# Shaping a nanobody against a GFA family protein

A histidine on a beta strand marks this site on the target, a GFA family protein from Enterobacteriaceae. Its ring can both form hydrogen bonds and rest against nonpolar side chains, and the starting nanobody engages it in both ways. All structures and binding outcomes here are computed, not measured.

The target: MDIKLSGGCLCGLIRFTAINPVSTHSCSCDKCQKHSGCQTAVWLEFHSADVEWTGEGGIPSLYRSSETSSRAFCPRCGSSMGAIDDAPVTALLSGAFDHNECLIFSPQSHSFQDMKPDWWRKIMPDTAS

The starting nanobody: QVQLQESGGGSVQAGGSLRLSCVASGSGFIVLLMDWYRQAPGKQRELVAGISSRGYTLYGDFVKGRFTISRDNAKNTVYLQMDSLKPEDTAVYYCAAYARDSRGGRPFYWGHGTQVTVSS

Modelled complex:
């Protein structure tokens, strides 16, 4: 019944396992863009009790981005990993997962619609006809 | 803004059962996760159970199958069925919710708590 997922940073120092994502969403707010380097980021959110940091680097490095949340990254290779909230929720970037092609990774919602890039309307999903 | 209201607490003898309820009210939000926590006098607040909007559950180790969390999404309500209660379960039980507001923010809310007392 559990959905168990795994992933890590580019260099392998930071690794994780995470169980039963609470939600999947995309976000194009300015903090998500600066953190990820991408105009749109896709996040999977987990109860923090369901996330374990399993790599030799332990817990990723943190940058306190607000009064309630920190941005997580690998100190060796710079990979953006996630956001860790003071609330018991951890968000992990979909690109950090080892196998991220299945439907659990499809966003259910997009946060901050007013910041969505204009090119979204121009690109058709899956077909170039 | 989300407001959380717990109910169903009270006194019961050891071995008995109680069912706690928590209703999330307000507008412009979707509740993503609802948790129950408890705090006994002189102890730290600890996770009892949680349930996500997708129906995934988790339980604190001390529960050992005695409690069951469930929810009714239509009513924004979560329930904690507590069976085989022990004096050690005496505590204030708090509901907590992780939500998504209308713009996509992720506020976290605490209820006021409901007392559960289990006498031997």
């Amino acid at each position: 019944m559990d959905i168990k997922l795994s992933g890590g940073c580019l260099c392998g120092l930071i690794r994780f396992t995470a169980i039963n994502p609470v939600s999947t969403h995309s976000c194009s707010c300015d903090k998500c863009q600066k953190h990820s380097g991408c105009q749109t980021a896709v996040w999977l959110e987990f109860h923090s009790a369901d996330v374990e940091w399993t790599g030799e680097g332990g817990i990723p490095s943190l940058y306190r981005s607000s009064e309630t949340s920190s941005r997580a990254f690998c100190p060796r290779c710079g990979s953006s990993m996630g956001a860790i909230d003071d609330a018991p929720v951890t968000a992990l970037l979909s690109g950090a997962f080892d196998h991220n092609e299945c439907l659990i990774f499809s966003p259910q919602s997009h946060s901050f619609q007013d910041m969505k890039p204009d090119w979204w309307r121009k690109i058709m999903p899956d077909t170039a006809s | 803004q989300v407001q959380l209201q717990e109910s169903g607490g009270g006194s019961v003898q050891a071995g008995g059962s109680l069912r706690l309820s928590c209703v999330a009210s307000g507008s412009g939000f979707i509740v993503l996760l609802m948790d129950w926590y408890r705090q006994a006098p002189g102890k730290q607040r600890e996770l009892v159970a949680g349930i996500s909007s997708r129906g995934y559950t988790l339980y604190g180790d001390f529960v050992k199958g005695r409690f069951t969390i469930s929810r009714d999404n239509a009513k924004n309500t979560v329930y904690l069925q507590m069976d085989s209660l022990k004096p050690e379960d005496t505590a204030v039980y708090y509901c907590a919710a992780y939500a998504r507001d209308s713009r996509g923010g992720r506020p976290f809310y605490w209820g006021h708590g409901t007392q559960v007392t289990v006498s031997s």

Numbering runs sequentially along each chain and follows no antibody scheme. The histidine is target H47, met by binder L33 and D35 from CDR1 and L58 from CDR2. CDR2 also lies along target N20 to S23, while CDR3 reaches target H25, E45, A87 to V89 and the region around F112. Each variant is built from, and compared with, the best design so far: the incumbent.

## Y56->F, R103->K and F108->Y

Would Y56->F, R103->K and F108->Y make this nanobody worse or better at binding? Better, by prediction, and this variant becomes the incumbent.

In CDR2, F56 keeps the tyrosine's contact with target N20 and adds target I3, a plausible partner for a less polar ring. In CDR3, K103 retains the backbone hydrogen bond to target F112 but loses the packing there and the salt bridge to target D114. Y108 still rests on target A87 and P88, and binder L32 settles against target S23. No single change can take the credit.

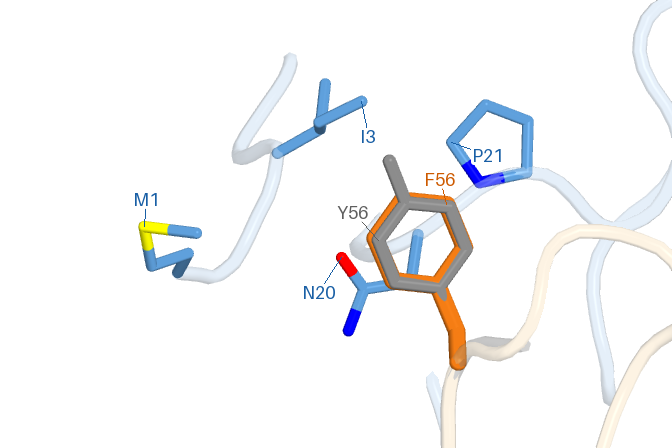
Y56->F beside target M1, I3, N20 and P21, with the old side chain gray, the new one orange and target residues blue. These views use one predicted model apiece and draw its polar contacts as dashes; the description keeps to bonds found in a majority of the models.

## R54->F and Y108->V

How do R54->F and Y108->V change binding? They erode predicted binding severely, leaving no reliable pose.

In the incumbent, R54 of CDR2 hydrogen-bonds to target T24, Q108 and the P21 backbone, which a phenylalanine side chain cannot do. Valine also offers target A87 and P88 less surface than Y108. Either loss could be responsible.

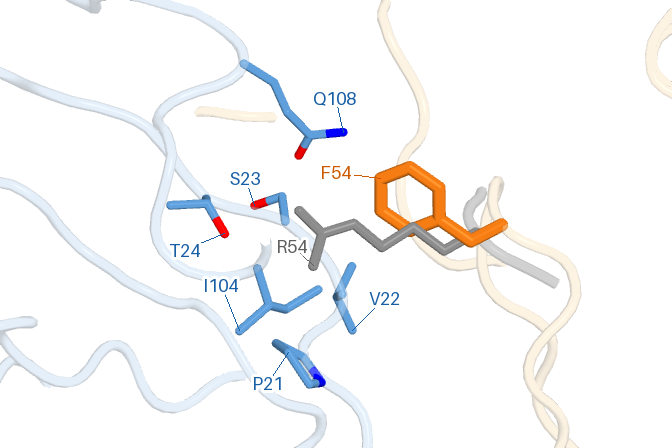
R54->F laid onto the incumbent's pose, near target P21, T24 and Q108.

## L33->I, S53->R and Y98->W

Do L33->I, S53->R and Y98->W favour binding or disfavour it? They are predicted to disfavour it strongly.

Beforehand, L33 leans on target H47, S53 in CDR2 grazes target V22, and Y98 in CDR3 hydrogen-bonds to target E45 while touching V89. The variant cannot be placed with confidence, so the missing tyrosine hydroxyl, the added bulk and isoleucine's different branching all remain suspects.

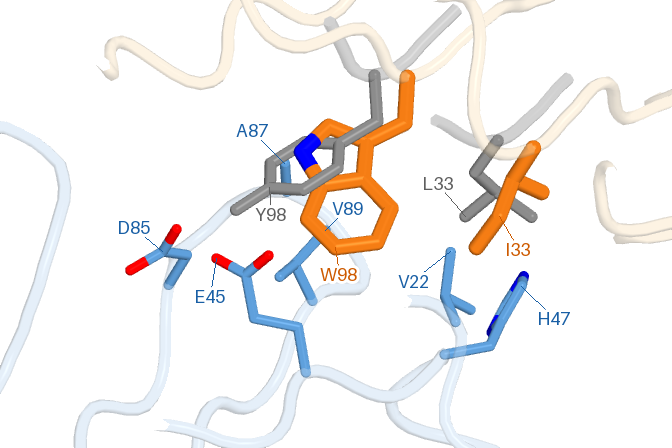
Y98->W and L33->I among target V22, E45, H47 and V89.

## L33->Q

Would L33->Q alone make binding worse or better? Far worse, the prediction says, with no dependable pose.

Glutamine puts a polar amide where leucine lay against the ring of target H47. This suggests that the spot prefers a nonpolar side chain, even though histidine can form hydrogen bonds.

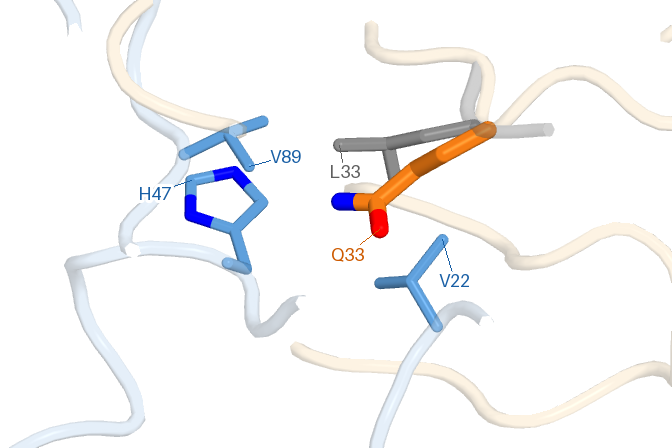
L33->Q superimposed on the incumbent's pose, beside target V22, H47 and V89.

## S52->A, Y98->P and R100->Y

What do S52->A, Y98->P and R100->Y do to binding? They sharply weaken it in the model, and the binder's placement becomes uncertain.

In the incumbent, S52 of CDR2 touches target V22, and R100 of CDR3 hydrogen-bonds to target S109. Proline cannot reproduce Y98's bond to target E45 and also constrains the backbone, making it a plausible but unproven cause.

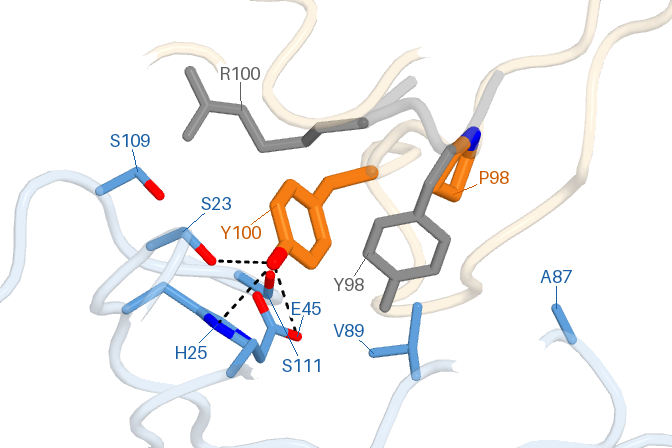
R100->Y and Y98->P near target H25, E45, V89 and S109.

## G105->E

Does G105->E favour binding or disfavour it? It favours predicted binding, and the change is carried forward.

Glycine at this CDR3 position has no steady partner, whereas glutamate lies against target F112. No salt bridge appears, so the benefit may come from its carbon chain meeting the ring, or from a less flexible loop. Binder L32 meanwhile eases away from target S23.

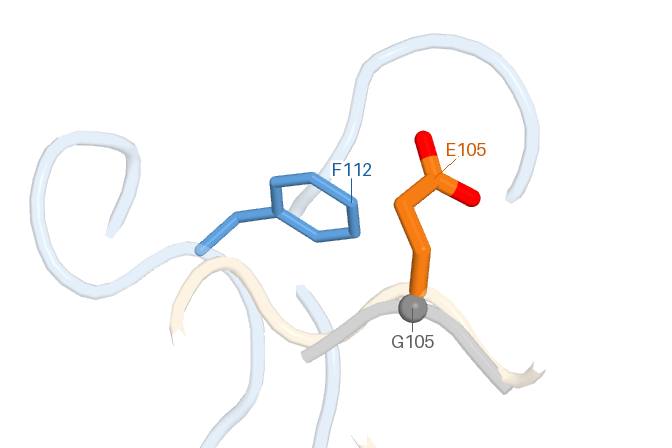
G105->E next to target F112.

## Y98->N and Y108->V

Would the binder fare worse or better with Y98->N and Y108->V? Much worse, as computed, and no convincing pose emerges.

These CDR3 rings cover adjoining target surface: Y98 on E45 and V89, Y108 on A87 and P88. The smaller replacements probably cannot span that patch, though their separate costs are unknown.

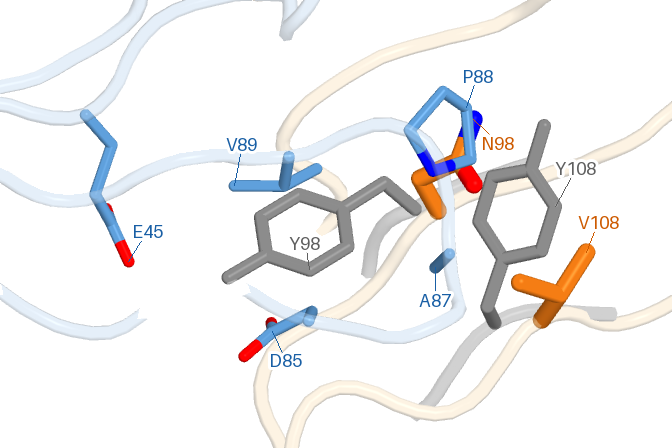
Y98->N and Y108->V facing target E45, A87, P88 and V89.

## L32->A

How does L32->A affect binding? It erodes modelled binding heavily.

L32 in CDR1 only brushes target V22, S23 and E45, and alanine keeps just a faint touch on V22. The effects spread to CDR3: E105 leaves target F112, R106 leaves target H25, and R100 picks up target H25 and E45. The leucine may therefore support the neighbouring loop, a role its light target contacts would conceal.

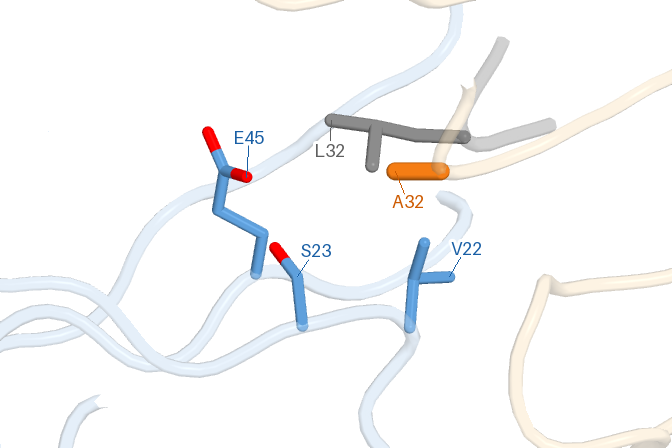
L32->A beside target V22, S23 and E45.

## K103->R and P107->G

Are K103->R and P107->G favourable or unfavourable for binding? Favourable, by prediction, and both enter the incumbent.

The restored arginine keeps the backbone bond to target F112, packs against that residue again and recovers the salt bridge to target D114. Position 107 has no steady target contact before or after, but glycine may let CDR3 resettle. Binder R100 gains target H25 and a salt bridge to E45, while binder R106 shifts from those residues to target S69. Either change, or both, could supply the gain.

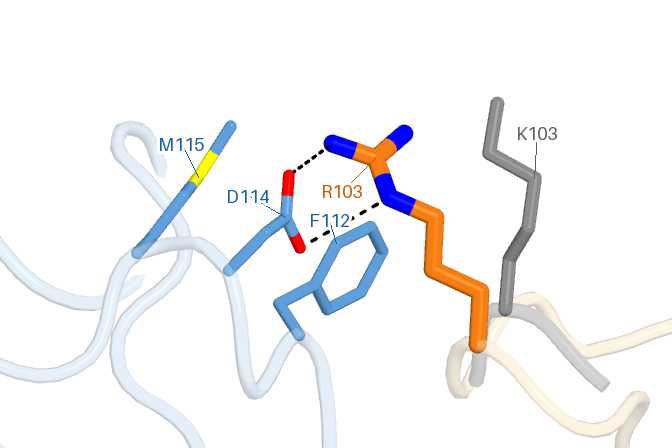
K103->R with target F112, D114 and M115.

## D35->A, S53->R and Y98->S

Would D35->A, S53->R and Y98->S leave binding worse or better? Far worse in the prediction, which yields no trustworthy pose.

Alanine cannot make D35's hydrogen bond to target H47. Serine retains a hydroxyl at 98 but is probably too short to reach target E45, and arginine at 53 may crowd target V22. These effects cannot be separated.

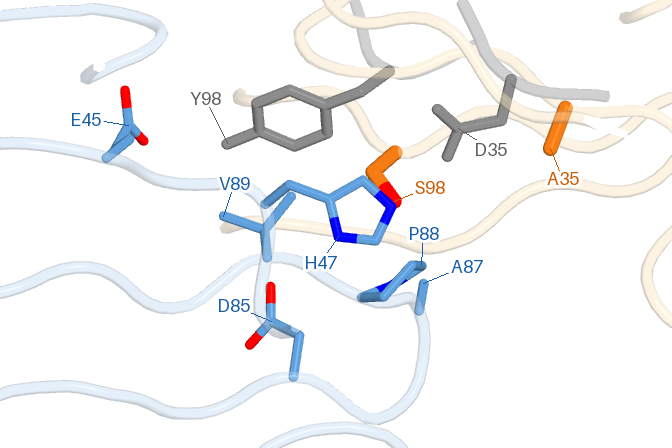
Y98->S and D35->A near target E45, H47 and V89.

## D35->M and Y98->I

What happens to binding with D35->M and Y98->I? It is predicted to fall steeply.

M35 merely skims target H47, and I98 keeps target V89 but loses E45, so both positions give up their hydrogen bonds. The binder's framework residue L47 also parts from target H47. New contacts elsewhere, including binder L33 on target V22, do not compensate. Nonpolar surface alone seems a poor substitute for this polar pair.

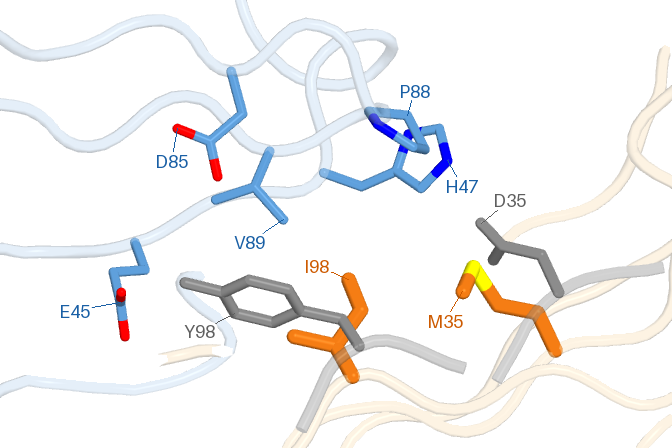
Y98->I and D35->M alongside target E45, H47 and V89.

## S52->I and R100->N

Do S52->I and R100->N help binding or hinder it? They hinder it, according to the model.

I52 adds target N20 to its contact with V22, but neighbouring binder R54 lifts off target V22 and S23, perhaps displaced by the bulk. The shorter, neutral N100 loses target H25 and the salt bridge to E45. Binder R106 takes over both partners, which may cushion the loss.

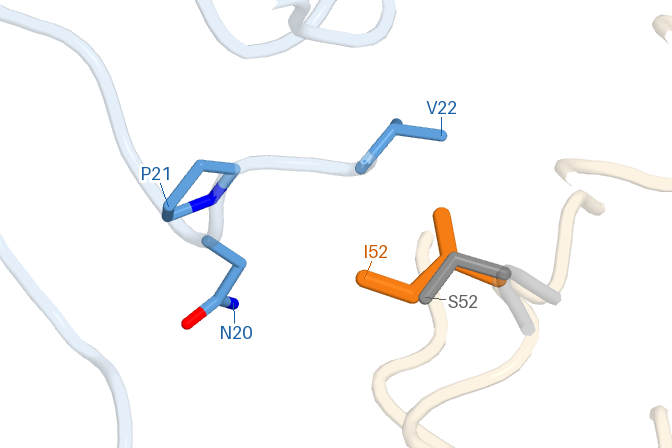
S52->I against target N20, P21 and V22.

## F56->L and Y108->H

Would F56->L and Y108->H give a worse binder or a better one? The prediction is for a much worse one.

L56 holds target N20 but loses I3, and H108 holds target A87 but loses P88. Binder R54 also loses its packing on target V22 and S23, while binder R106 approaches the like-charged target R71. The larger rings appear to cover these patches better, although neither change is tested alone.

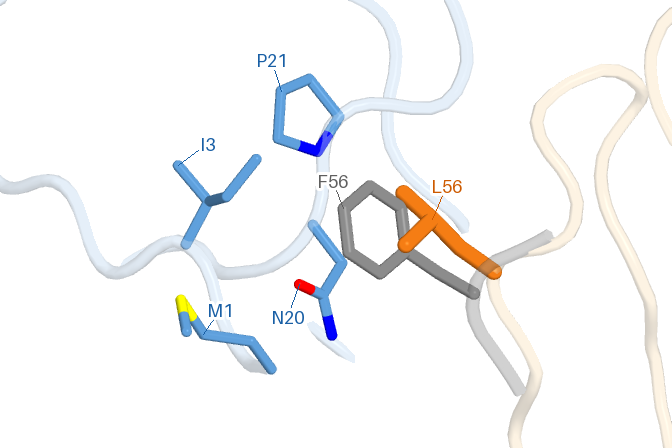
F56->L near target M1, I3, N20 and P21.

## D35->E

How does D35->E alter binding? It lowers predicted binding.

Glutamate keeps both the charge and the hydrogen bond to target H47. However, binder L47 loses that histidine, and binder R106 gives up target S69 and sits near the positive target R71. One extra methylene group seems enough to disturb the fit.

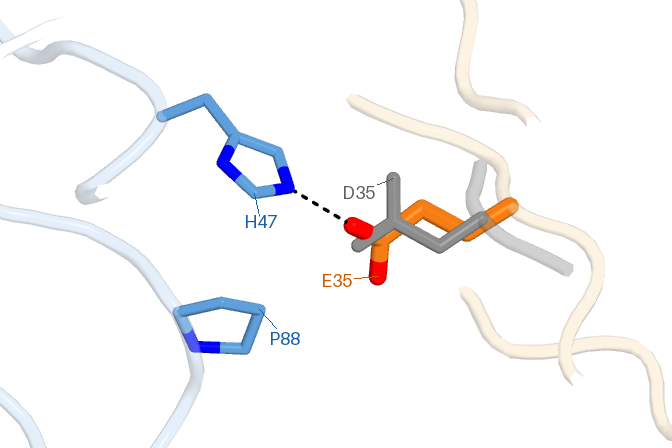
D35->E beside target H47 and P88.

## R54->I and R100->H

Do R54->I and R100->H favour binding or disfavour it? They disfavour it greatly in the model, with no credible pose.

Isoleucine cannot replace R54's hydrogen bonds to target P21, T24 and Q108. Histidine, shorter and mostly neutral, is unlikely to preserve R100's salt bridge to target E45. Both losses may contribute.

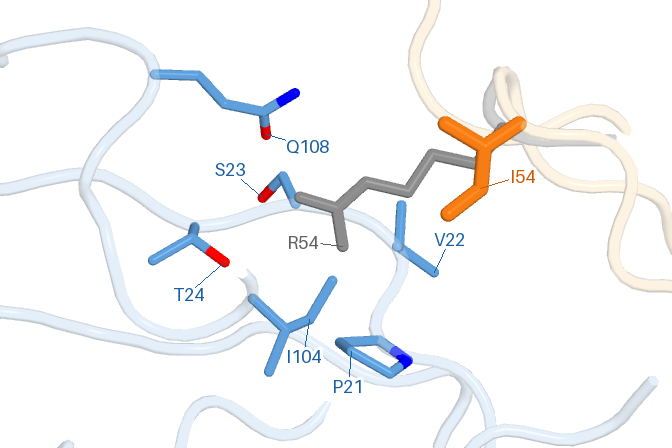
R54->I overlaid on the incumbent's pose, among target P21, T24 and Q108.

## L33->T

Would L33->T make the nanobody bind worse or better? Worse, as modelled.

Threonine touches target V22 in place of H47. As with glutamine earlier, a more polar residue falls short of leucine, whose nonpolar reach seems suited to the histidine ring.

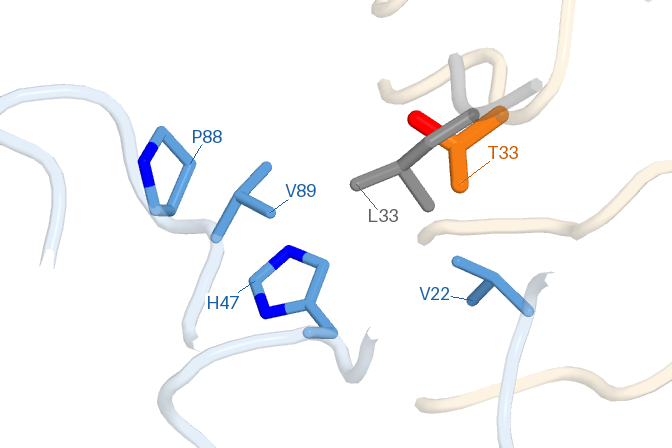
L33->T with target V22, H47, P88 and V89.

## S52->P

What does S52->P do to binding? It cuts predicted binding sharply.

Proline still touches target V22, but binder R54 loses that residue along with its hydrogen bonds to target P21 and Q108. A new contact between binder F56 and target M1 does not make up for it. Proline probably reshapes CDR2 and pulls the arginine out of position.

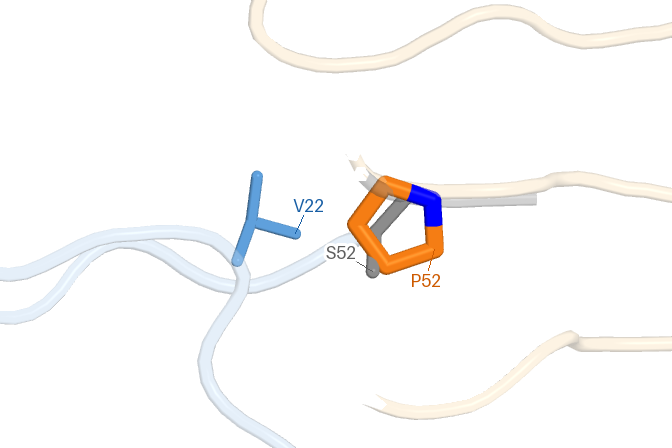
S52->P next to target V22.

## E105->W

Does E105->W favour binding or disfavour it? Neither, it seems: predicted binding is about the same, so the incumbent keeps E105.

Tryptophan rests on target F112 as glutamate does, and binder R54 gains a contact with target I104. That such different side chains perform alike suggests that negative charge is not essential here.

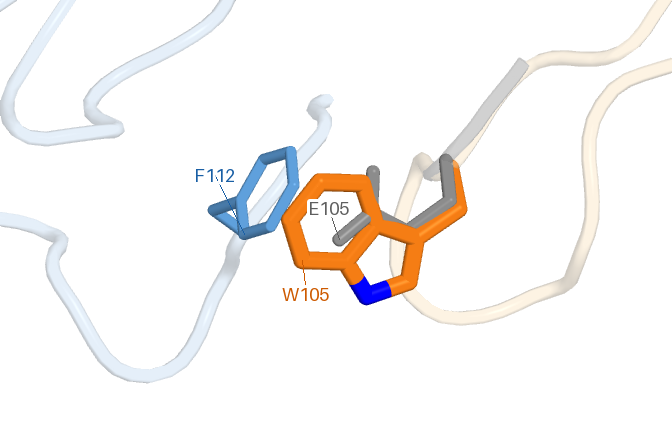
E105->W against target F112.

## The resulting design

The best design overall is the variant made by K103->R and P107->G. It differs from the start by Y56->F, G105->E, P107->G and F108->Y, with position 103 back at arginine. It is predicted to bind far better than the start, with moderate confidence in the modelled interface.

Its sequence: QVQLQESGGGSVQAGGSLRLSCVASGSGFIVLLMDWYRQAPGKQRELVAGISSRGFTLYGDFVKGRFTISRDNAKNTVYLQMDSLKPEDTAVYYCAAYARDSRGERGYYWGHGTQVTVSS

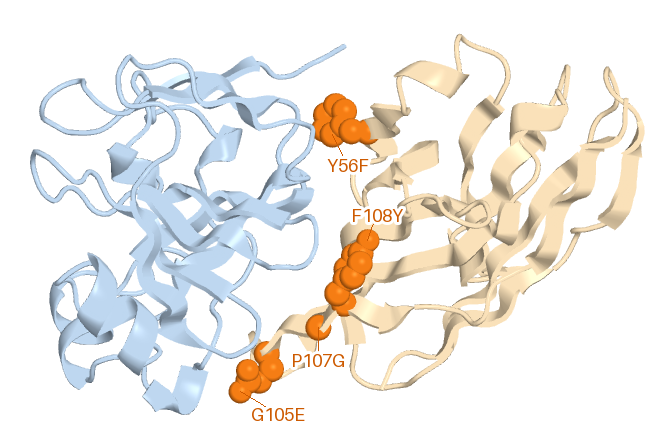
The final complex, with the target pale blue, the binder pale orange and side chains that differ from the start as orange spheres.

## What this target wants from a binder

Around target H47, the predictions favour leucine at binder position 33 and a short, hydrogen-bonding aspartate at 35, with binder L47 and L58 completing the packing. They also favour leucine at 32, despite its light contact. Single changes support the preferences at 32, 33 and 35.

In CDR2, they favour a small serine at 52, arginine at 54 to bond with target P21, T24 and Q108, and phenylalanine at 56 against target I3. In CDR3, they favour tyrosines at 98 and 108 over target E45 and A87 to V89, and arginines at 100 and 103 to pair with target E45 and D114. These preferences, like glycine at 107, rest mostly on combined changes and are less certain individually. At 105, either glutamate or tryptophan serves to meet target F112.

The predictions argue against polar replacements for L33, trimming L32, lengthening D35 and putting proline at 52. Every variant that replaces R54 or Y98 also fares far worse in the model, always alongside other changes, so both are best left in place.